# Side-chain swaps in a minibinder against a DUF4825 protein

A lone tryptophan sits on a helix at the binding site of the target, a DUF4825 domain-containing protein from Exiguobacterium. The site also takes in strands and loops that mix nonpolar and charged residues.

Target sequence: MKRFCLLLVLVISLAGCMNPEPDAFEYKGAKVGDNAAVVGIAGSLPLHECYRSVELQTKKRPYGLTVRYEDPGMERAEQEHLAIRNAAAYFTLIPNAEIVRFAFPNRTYAFSRPEMEAWFGTDFSNIRHEKELQQLMNQKLEKLDSKDSYFRRV

The starting binder had 66 residues and met the target with a short N-terminal strand, a loop and two helices.

Starting sequence: NIVESPGVDSPEDMREFMQEYQRKMRAKAEAQGGLSPEEQEKYERDMRAMEVIYREMKEAEERERQ

In silico complex, binder last:
């Protein structure tokens, strides 16, 4: 039996290039106990290449989540920068999350909603679109590079 | 093993932030004749979350000393 179906394989591969990447905002409104949404958000955010696992803290308040990463092999300042971006995304998308943690091999970044809202000067529930969140992050985090804020002592 | 939060690098910094938050909420209560039930519930929820992070930072600091 002769096989000339190689074109079938190549056509399938090219069709995937027309789909946009997953948008984290399709999870907006998810609850912290929704493991699939929490994992889906992690896969749509920076550092997704290093994603390892997630743990949910939903048995008692304060409700939280922890995303564990492998070492991304980047400088501490860049790693911290991306952790802050990811925290803002989770607080924007999951209204009942009170604490979000990002665990790397030697360092965990822990964020409470009140600290983040105070630092960014915004209520994250008011952010309705990914572009709004990206603009806020760019605006606030560009200034982080140069100076300590009131809430950052180093 | 190190635990950090934005704008705070130590348990002392977190405690200071929490104290400032409490001062702001007390001033708000004075200005408006008390907190509403909703405002009180939010305040208590926020304080509990910050207290958890404070404890985690303290525990991490203790591990570093050993």

All structures and outcomes here were computed, so each verdict reflects a prediction and not a measurement. Each variant was made from the best design so far and compared with it. Swaps always refer to binder residues.

1. Ser5Thr was predicted to bind worse. In the loop after the binder's strand, Ser5 had hydrogen-bonded to target Glu115 and the backbone of Ala110. Threonine keeps the hydroxyl and adds a methyl group, but the variant could not be placed reliably on the target, leaving the cause unclear.

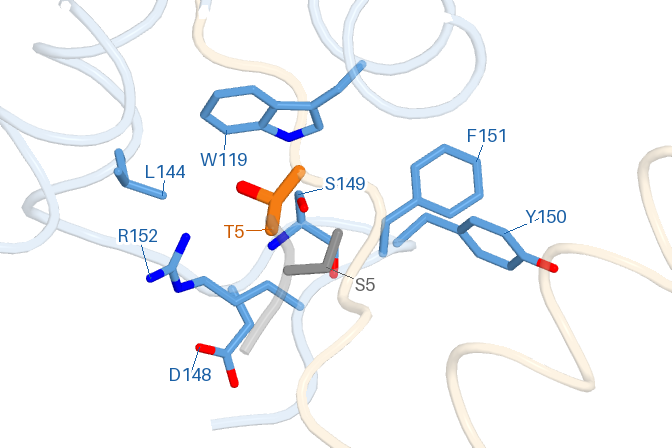
Ser5Thr laid onto the earlier pose near target Trp119, Tyr150 and Phe151, with the old side chain gray, the new one orange and target residues blue. The close-ups each come from a single predicted structure, whose polar contacts are dashed; the description keeps to bonds found in a majority of the models.

2. Gly7Trp had a negative predicted effect. This loop glycine had only grazed target Arg152, and no dependable binding arrangement emerged with tryptophan. The loop may have needed glycine's flexibility or lacked room for a large ring.

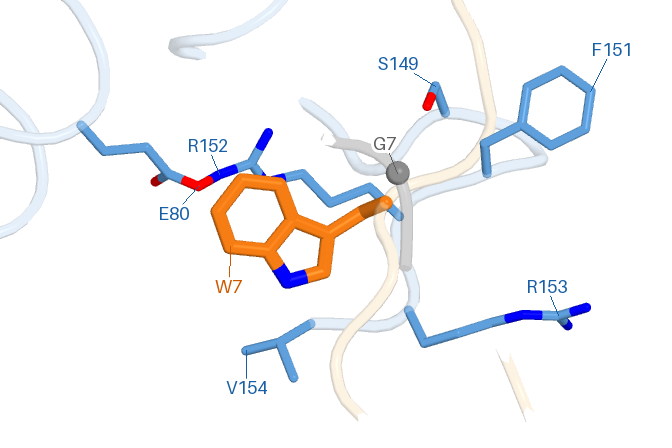
Gly7Trp laid onto the earlier pose, near target Phe151, Arg152 and Arg153.

3. Glu4Gln was predicted to bind better and was carried forward. On the binder's strand, Glu4 had formed a salt bridge with target Arg107 and rested against Tyr109, but lay near the negatively charged Glu80. Gln4 retained only the backbone hydrogen bonds to target Thr108 and Ala110, and binder Ile2 lost its backbone bond to target Asn106. Relief of charge repulsion plausibly outweighed these losses.

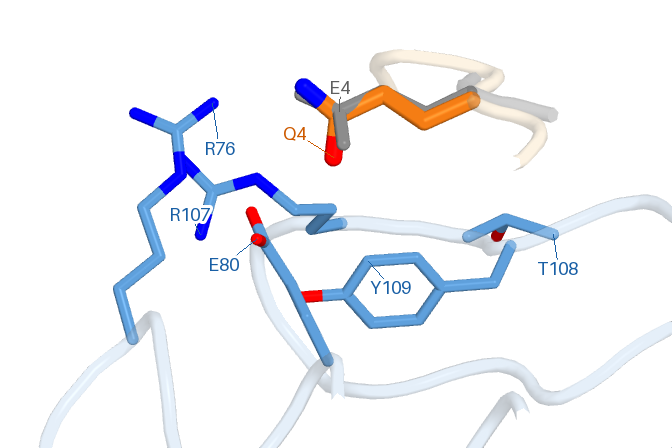
Glu4Gln beside target Glu80, Arg107 and Tyr109.

4. Val52Ala left predicted binding about the same and was not kept. In the binder's second helix, valine had touched target Pro62 and Ile99, whereas the shorter alanine reached only Pro62. The Ile99 contact apparently contributed little here.

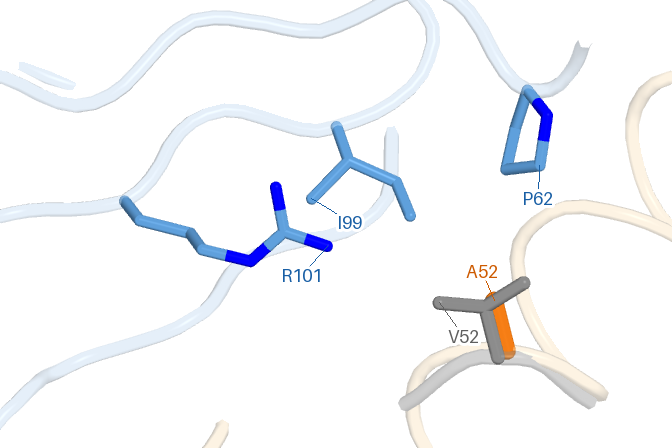
Val52Ala with target Pro62, Ile99 and Arg101.

5. Glu56Pro was predicted to bind far worse. Glu56 had made a salt bridge from the second helix to target Arg101, and the variant had no trustworthy placement. Proline removes the charge and cannot donate a helical backbone hydrogen bond, so either loss could have mattered.

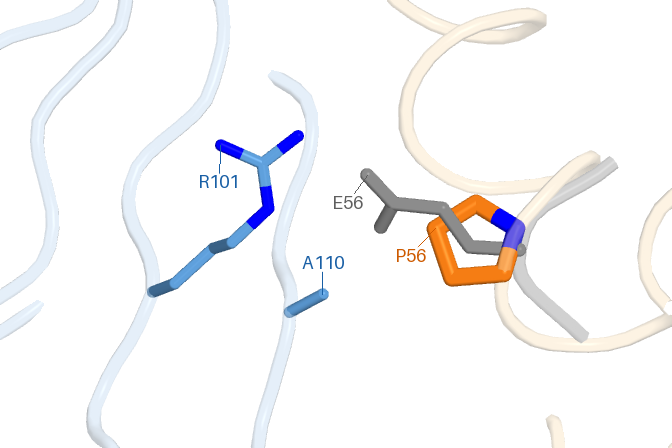
Glu56Pro overlaid on the earlier pose, beside target Arg101 and Ala110.

6. For Pro6Ile, the predicted effect was strongly negative. The loop proline had nestled against target Ile84, Phe111, Met116 and Trp119, a hydrophobic patch. Isoleucine is also nonpolar, yet the modelled complex became uncertain, suggesting that proline's ring helped hold the loop in shape.

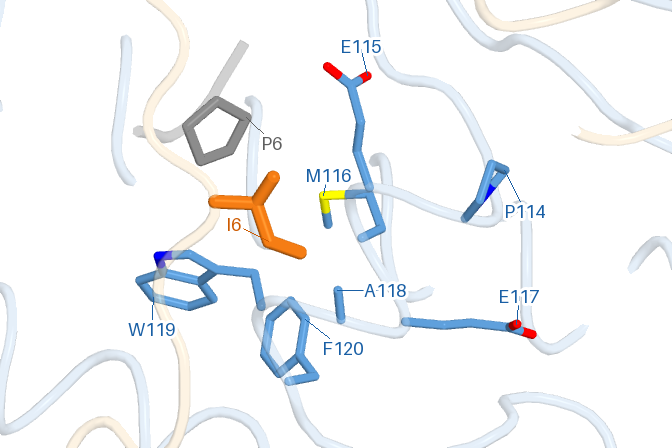
Pro6Ile overlaid on the earlier pose, near target Glu115, Met116 and Trp119.

7. Asn1Gln had a positive predicted effect and joined Gln4 in the best design so far. Both amides merely brushed target Asn106 and Thr108, so the terminal residue's own contacts did not explain the gain. It may have arisen at binder Asp9, which now touched target Phe151 and Arg153 and hydrogen-bonded to the latter's backbone.

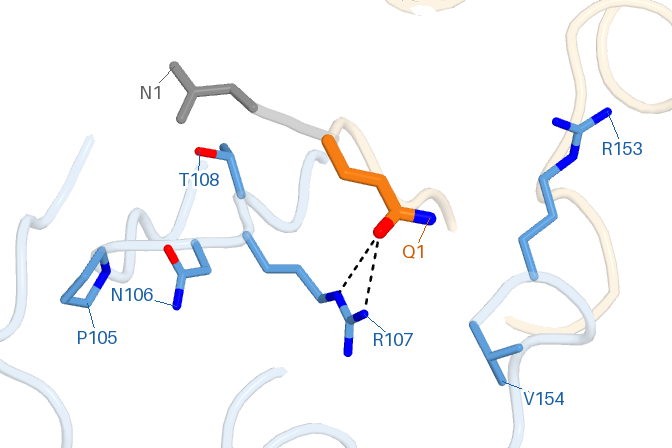
Asn1Gln near target Asn106, Thr108 and Arg153.

8. Ser5Thr + Ala27Glu + Val52Ala was predicted to bind worse. Thr5 gained packing against target Phe111, Glu115 and Met116, with a hydrogen bond to Glu115. Position 27, in the first helix, made no lasting target contact before or after. Ala52 lost touch with target Ile99, and binder Asp9 lost its bond to the target's Arg153 backbone. No single swap could be blamed.

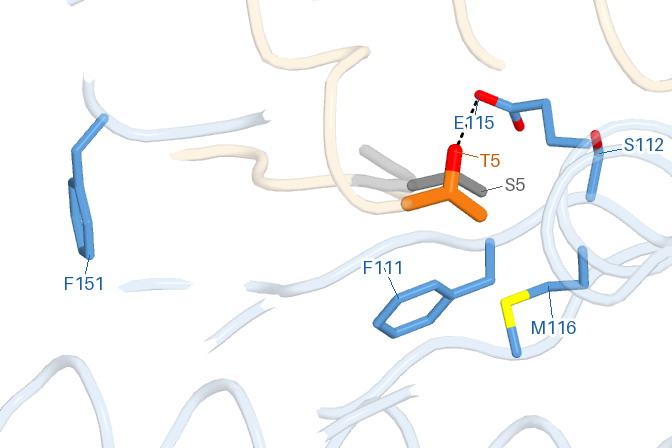
Ser5Thr with target Phe111, Glu115 and Met116.

9. The predicted effect of Gln1Asp was negative. Aspartate, like glutamine, only skimmed the target near Asn106, and it made no salt bridge with neighboring Arg107. Binder Asp9 lost its hydrogen bonds to the backbone of target Arg152 and Arg153, again suggesting that position 1 acted indirectly.

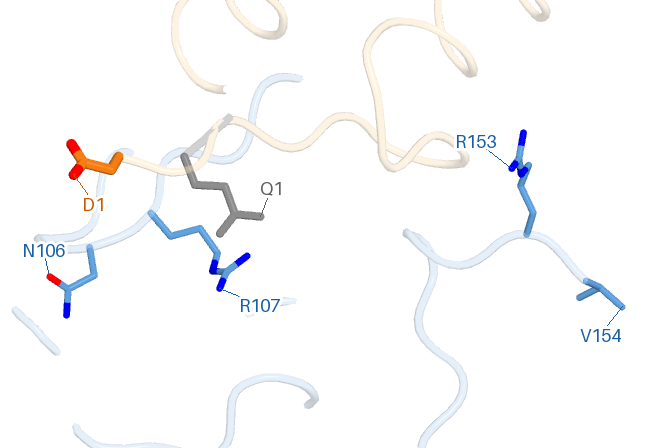
Gln1Asp near target Asn106, Arg107 and Arg153.

10. Gln4Phe + Ser5Thr + Val8His was predicted to bind better, and all three swaps were kept. The old residues had made only glancing contacts. With the binder repositioned, Phe4 lay against target Ile84, Phe111, Met116, Trp119, Tyr150 and Phe151, surroundings well suited to an aromatic ring. Thr5 made a backbone hydrogen bond with target Tyr150, and His8, in the same loop, hydrogen-bonded to target Glu115. Binder Gln1 gained bonds to target Arg101 and Val154, while binder Asp9 lost those to the target backbone. Burial of Phe4 was a likely contributor, though this variant did not separate the swaps.

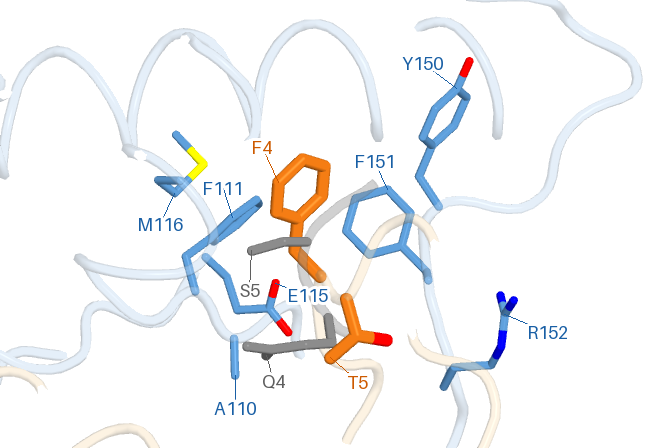
Gln4Phe and Ser5Thr with target Phe111, Met116, Tyr150 and Phe151.

11. Ile2Ala was predicted to bind worse. From the binder's strand, isoleucine had leaned on target Arg107, Tyr109, Phe151 and Arg153. Alanine kept only a backbone bond to target Thr108, the binder shifted, and its Gln1 lost hold of target Arg101 and Val154. Packing against the aromatic rings and arginine stems had probably helped position the strand.

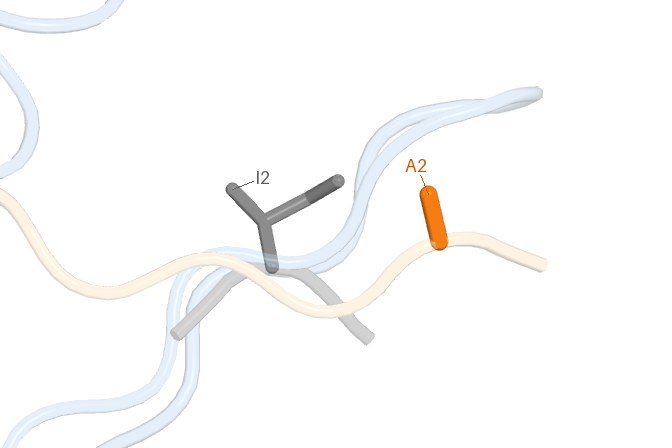
Ile2Ala with the old binder laid onto the new pose, and no target residue near enough to draw.

12. Thr5Trp was roughly neutral for predicted binding and was not adopted. Tryptophan reached target Ile84, Phe111, Met116 and Trp119, but gave up the backbone bond to Tyr150. The binder moved, and its Gln1 traded target Arg101 and Val154 for Thr108. The new ring seemingly added little because Phe4 had already covered that patch.

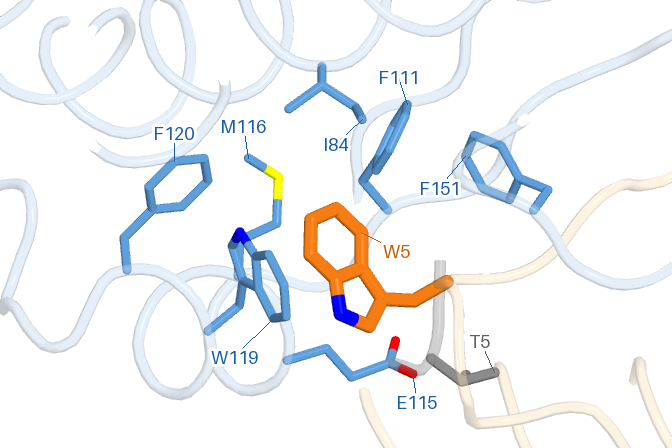
Thr5Trp among target Ile84, Phe111, Met116 and Trp119.

13. Ile2Val + Phe4Val + Glu56Leu had a strongly negative predicted effect. Both hydrophobic anchors on the strand shrank, and the glutamate that had touched target Val154 became nonpolar. Reduced strand packing was a plausible cause, but there was no reliable complex to inspect and the swaps came together.

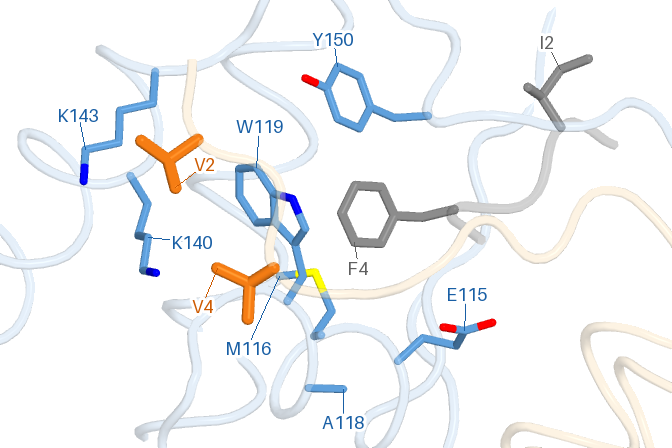
Phe4Val and Ile2Val laid onto the earlier pose, near target Met116, Trp119 and Tyr150.

14. With Phe4Ala, the design was predicted to bind worse. All the ring's packing disappeared, leaving alanine in faint contact with target Ala110. The binder shifted and its Gln1 lost its bonds, while new packing by binder Pro6 and Ile53 did not compensate. This single swap supported a role for Phe4 as an anchor.

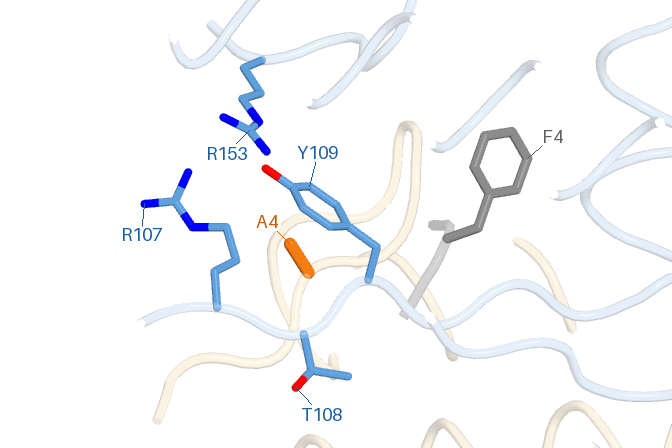
Phe4Ala with the old binder laid onto the new pose, near target Arg107, Tyr109 and Arg153.

15. Glu56Trp had a negative predicted effect. Glutamate had rested against target Val154, whereas tryptophan lay on Ile99, Arg101 and Ala110. The binder moved, and its Gln1 lost target Arg101, Ala110 and Val154, bonding instead to Arg107 and Thr108. The bulky ring may have competed with the binder's own N-terminus for that surface.

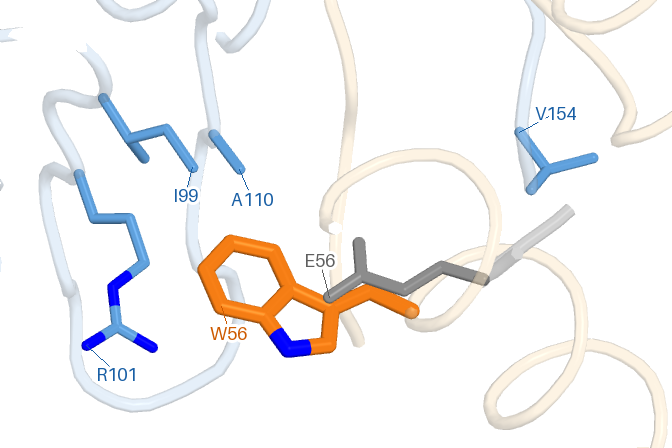
Glu56Trp with target Ile99, Arg101, Ala110 and Val154.

16. Ile2Leu + Ala49Leu + Val52Gly was predicted to bind much worse. Leu2 preserved isoleucine's contacts. In the second helix, Leu49 left target Ile99 and reached Pro62, Ser112 and Pro114, while Gly52 lost valine's packing entirely. Binder Arg45 also came near the like-charged target Arg61. These changes suggested a poorly seated helix, perhaps destabilized by glycine, without singling out a swap.

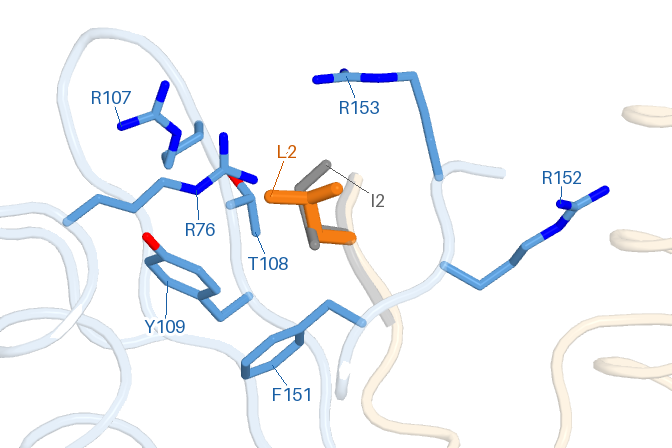
Ile2Leu among target Arg107, Tyr109, Phe151 and Arg153.

17. For Phe17His, the predicted effect was negative. Phenylalanine in the binder's first helix had covered Pro114, Glu115 and Ala118 on a target helix. Histidine offered only a hydrogen bond to Glu115, and binder Thr5 and His8 stopped packing against that residue. A nonpolar ring appeared to suit this surface better.

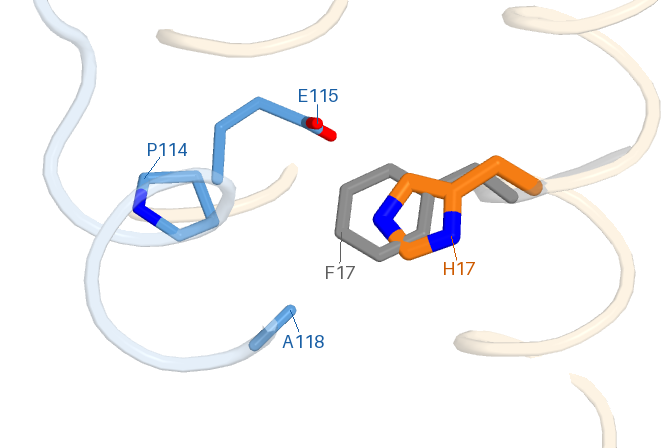
Phe17His facing target Pro114, Glu115 and Ala118.

18. Gln1Phe + Ile2Trp + Glu56Ile was predicted to bind far worse. The swaps removed the amide that had bonded to target Arg101, enlarged the strand residue beside target Tyr109 and Phe151, and replaced the glutamate next to target Val154. Crowding was possible, but no convincing complex emerged to show the cause.

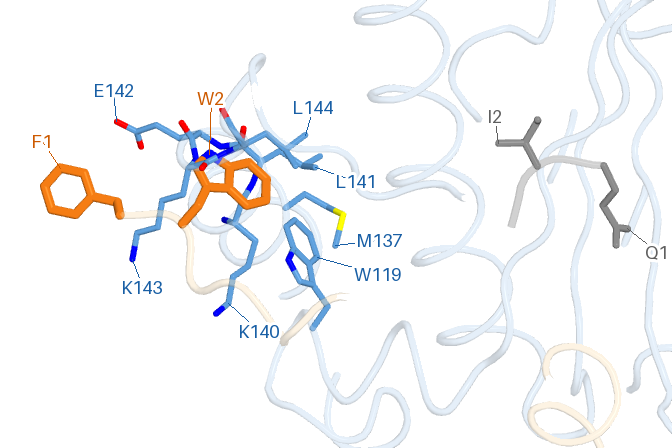
Ile2Trp and Gln1Phe laid onto the earlier pose, near target Trp119, Lys140 and Leu144.

The best design overall was variant 10, which differed from the start by Asn1Gln + Glu4Phe + Ser5Thr + Val8His. It was predicted to bind far better than the starting binder, and its interface was modelled with confidence.

Final sequence: QIVFTPGHDSPEDMREFMQEYQRKMRAKAEAQGGLSPEEQEKYERDMRAMEVIYREMKEAEERERQ

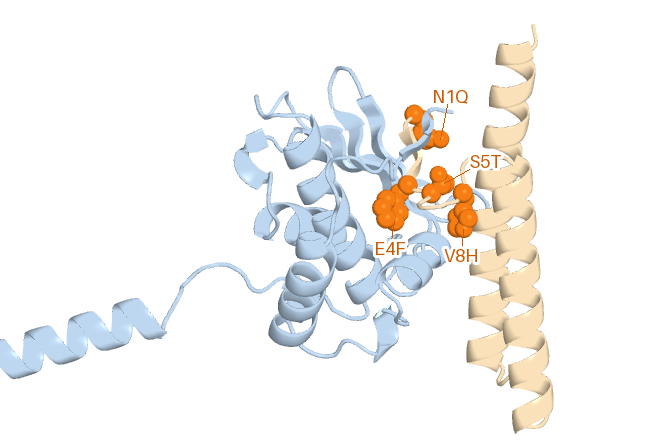
The final complex, with the target pale blue, the binder pale orange and side chains that differ from the start as orange spheres.

The predictions favored a binder strand whose backbone paired with target Thr108 and Ala110 on one side and the Tyr150 to Val154 stretch on the other. Its anchors were an aromatic ring at position 4, in the patch around target Phe111 and Trp119, and a sizeable aliphatic side chain at position 2. Glutamine at position 1 supplied a hydrogen bond to target Arg101. Proline was preferred at position 6, and the polar Thr5 and His8 met target Glu115, although their separate benefits were not established. On the helices, the best design placed a nonpolar ring at position 17 over target Pro114 and Ala118, and small nonpolar residues at 49 and 52 against target Ile99.

The predictions disfavored acidic residues at binder positions 1 and 4, alanine at either strand anchor, tryptophan at 7, histidine at 17, and proline or tryptophan at 56. Added contacts were no guarantee of better predicted binding, particularly when they came with a displaced N-terminus.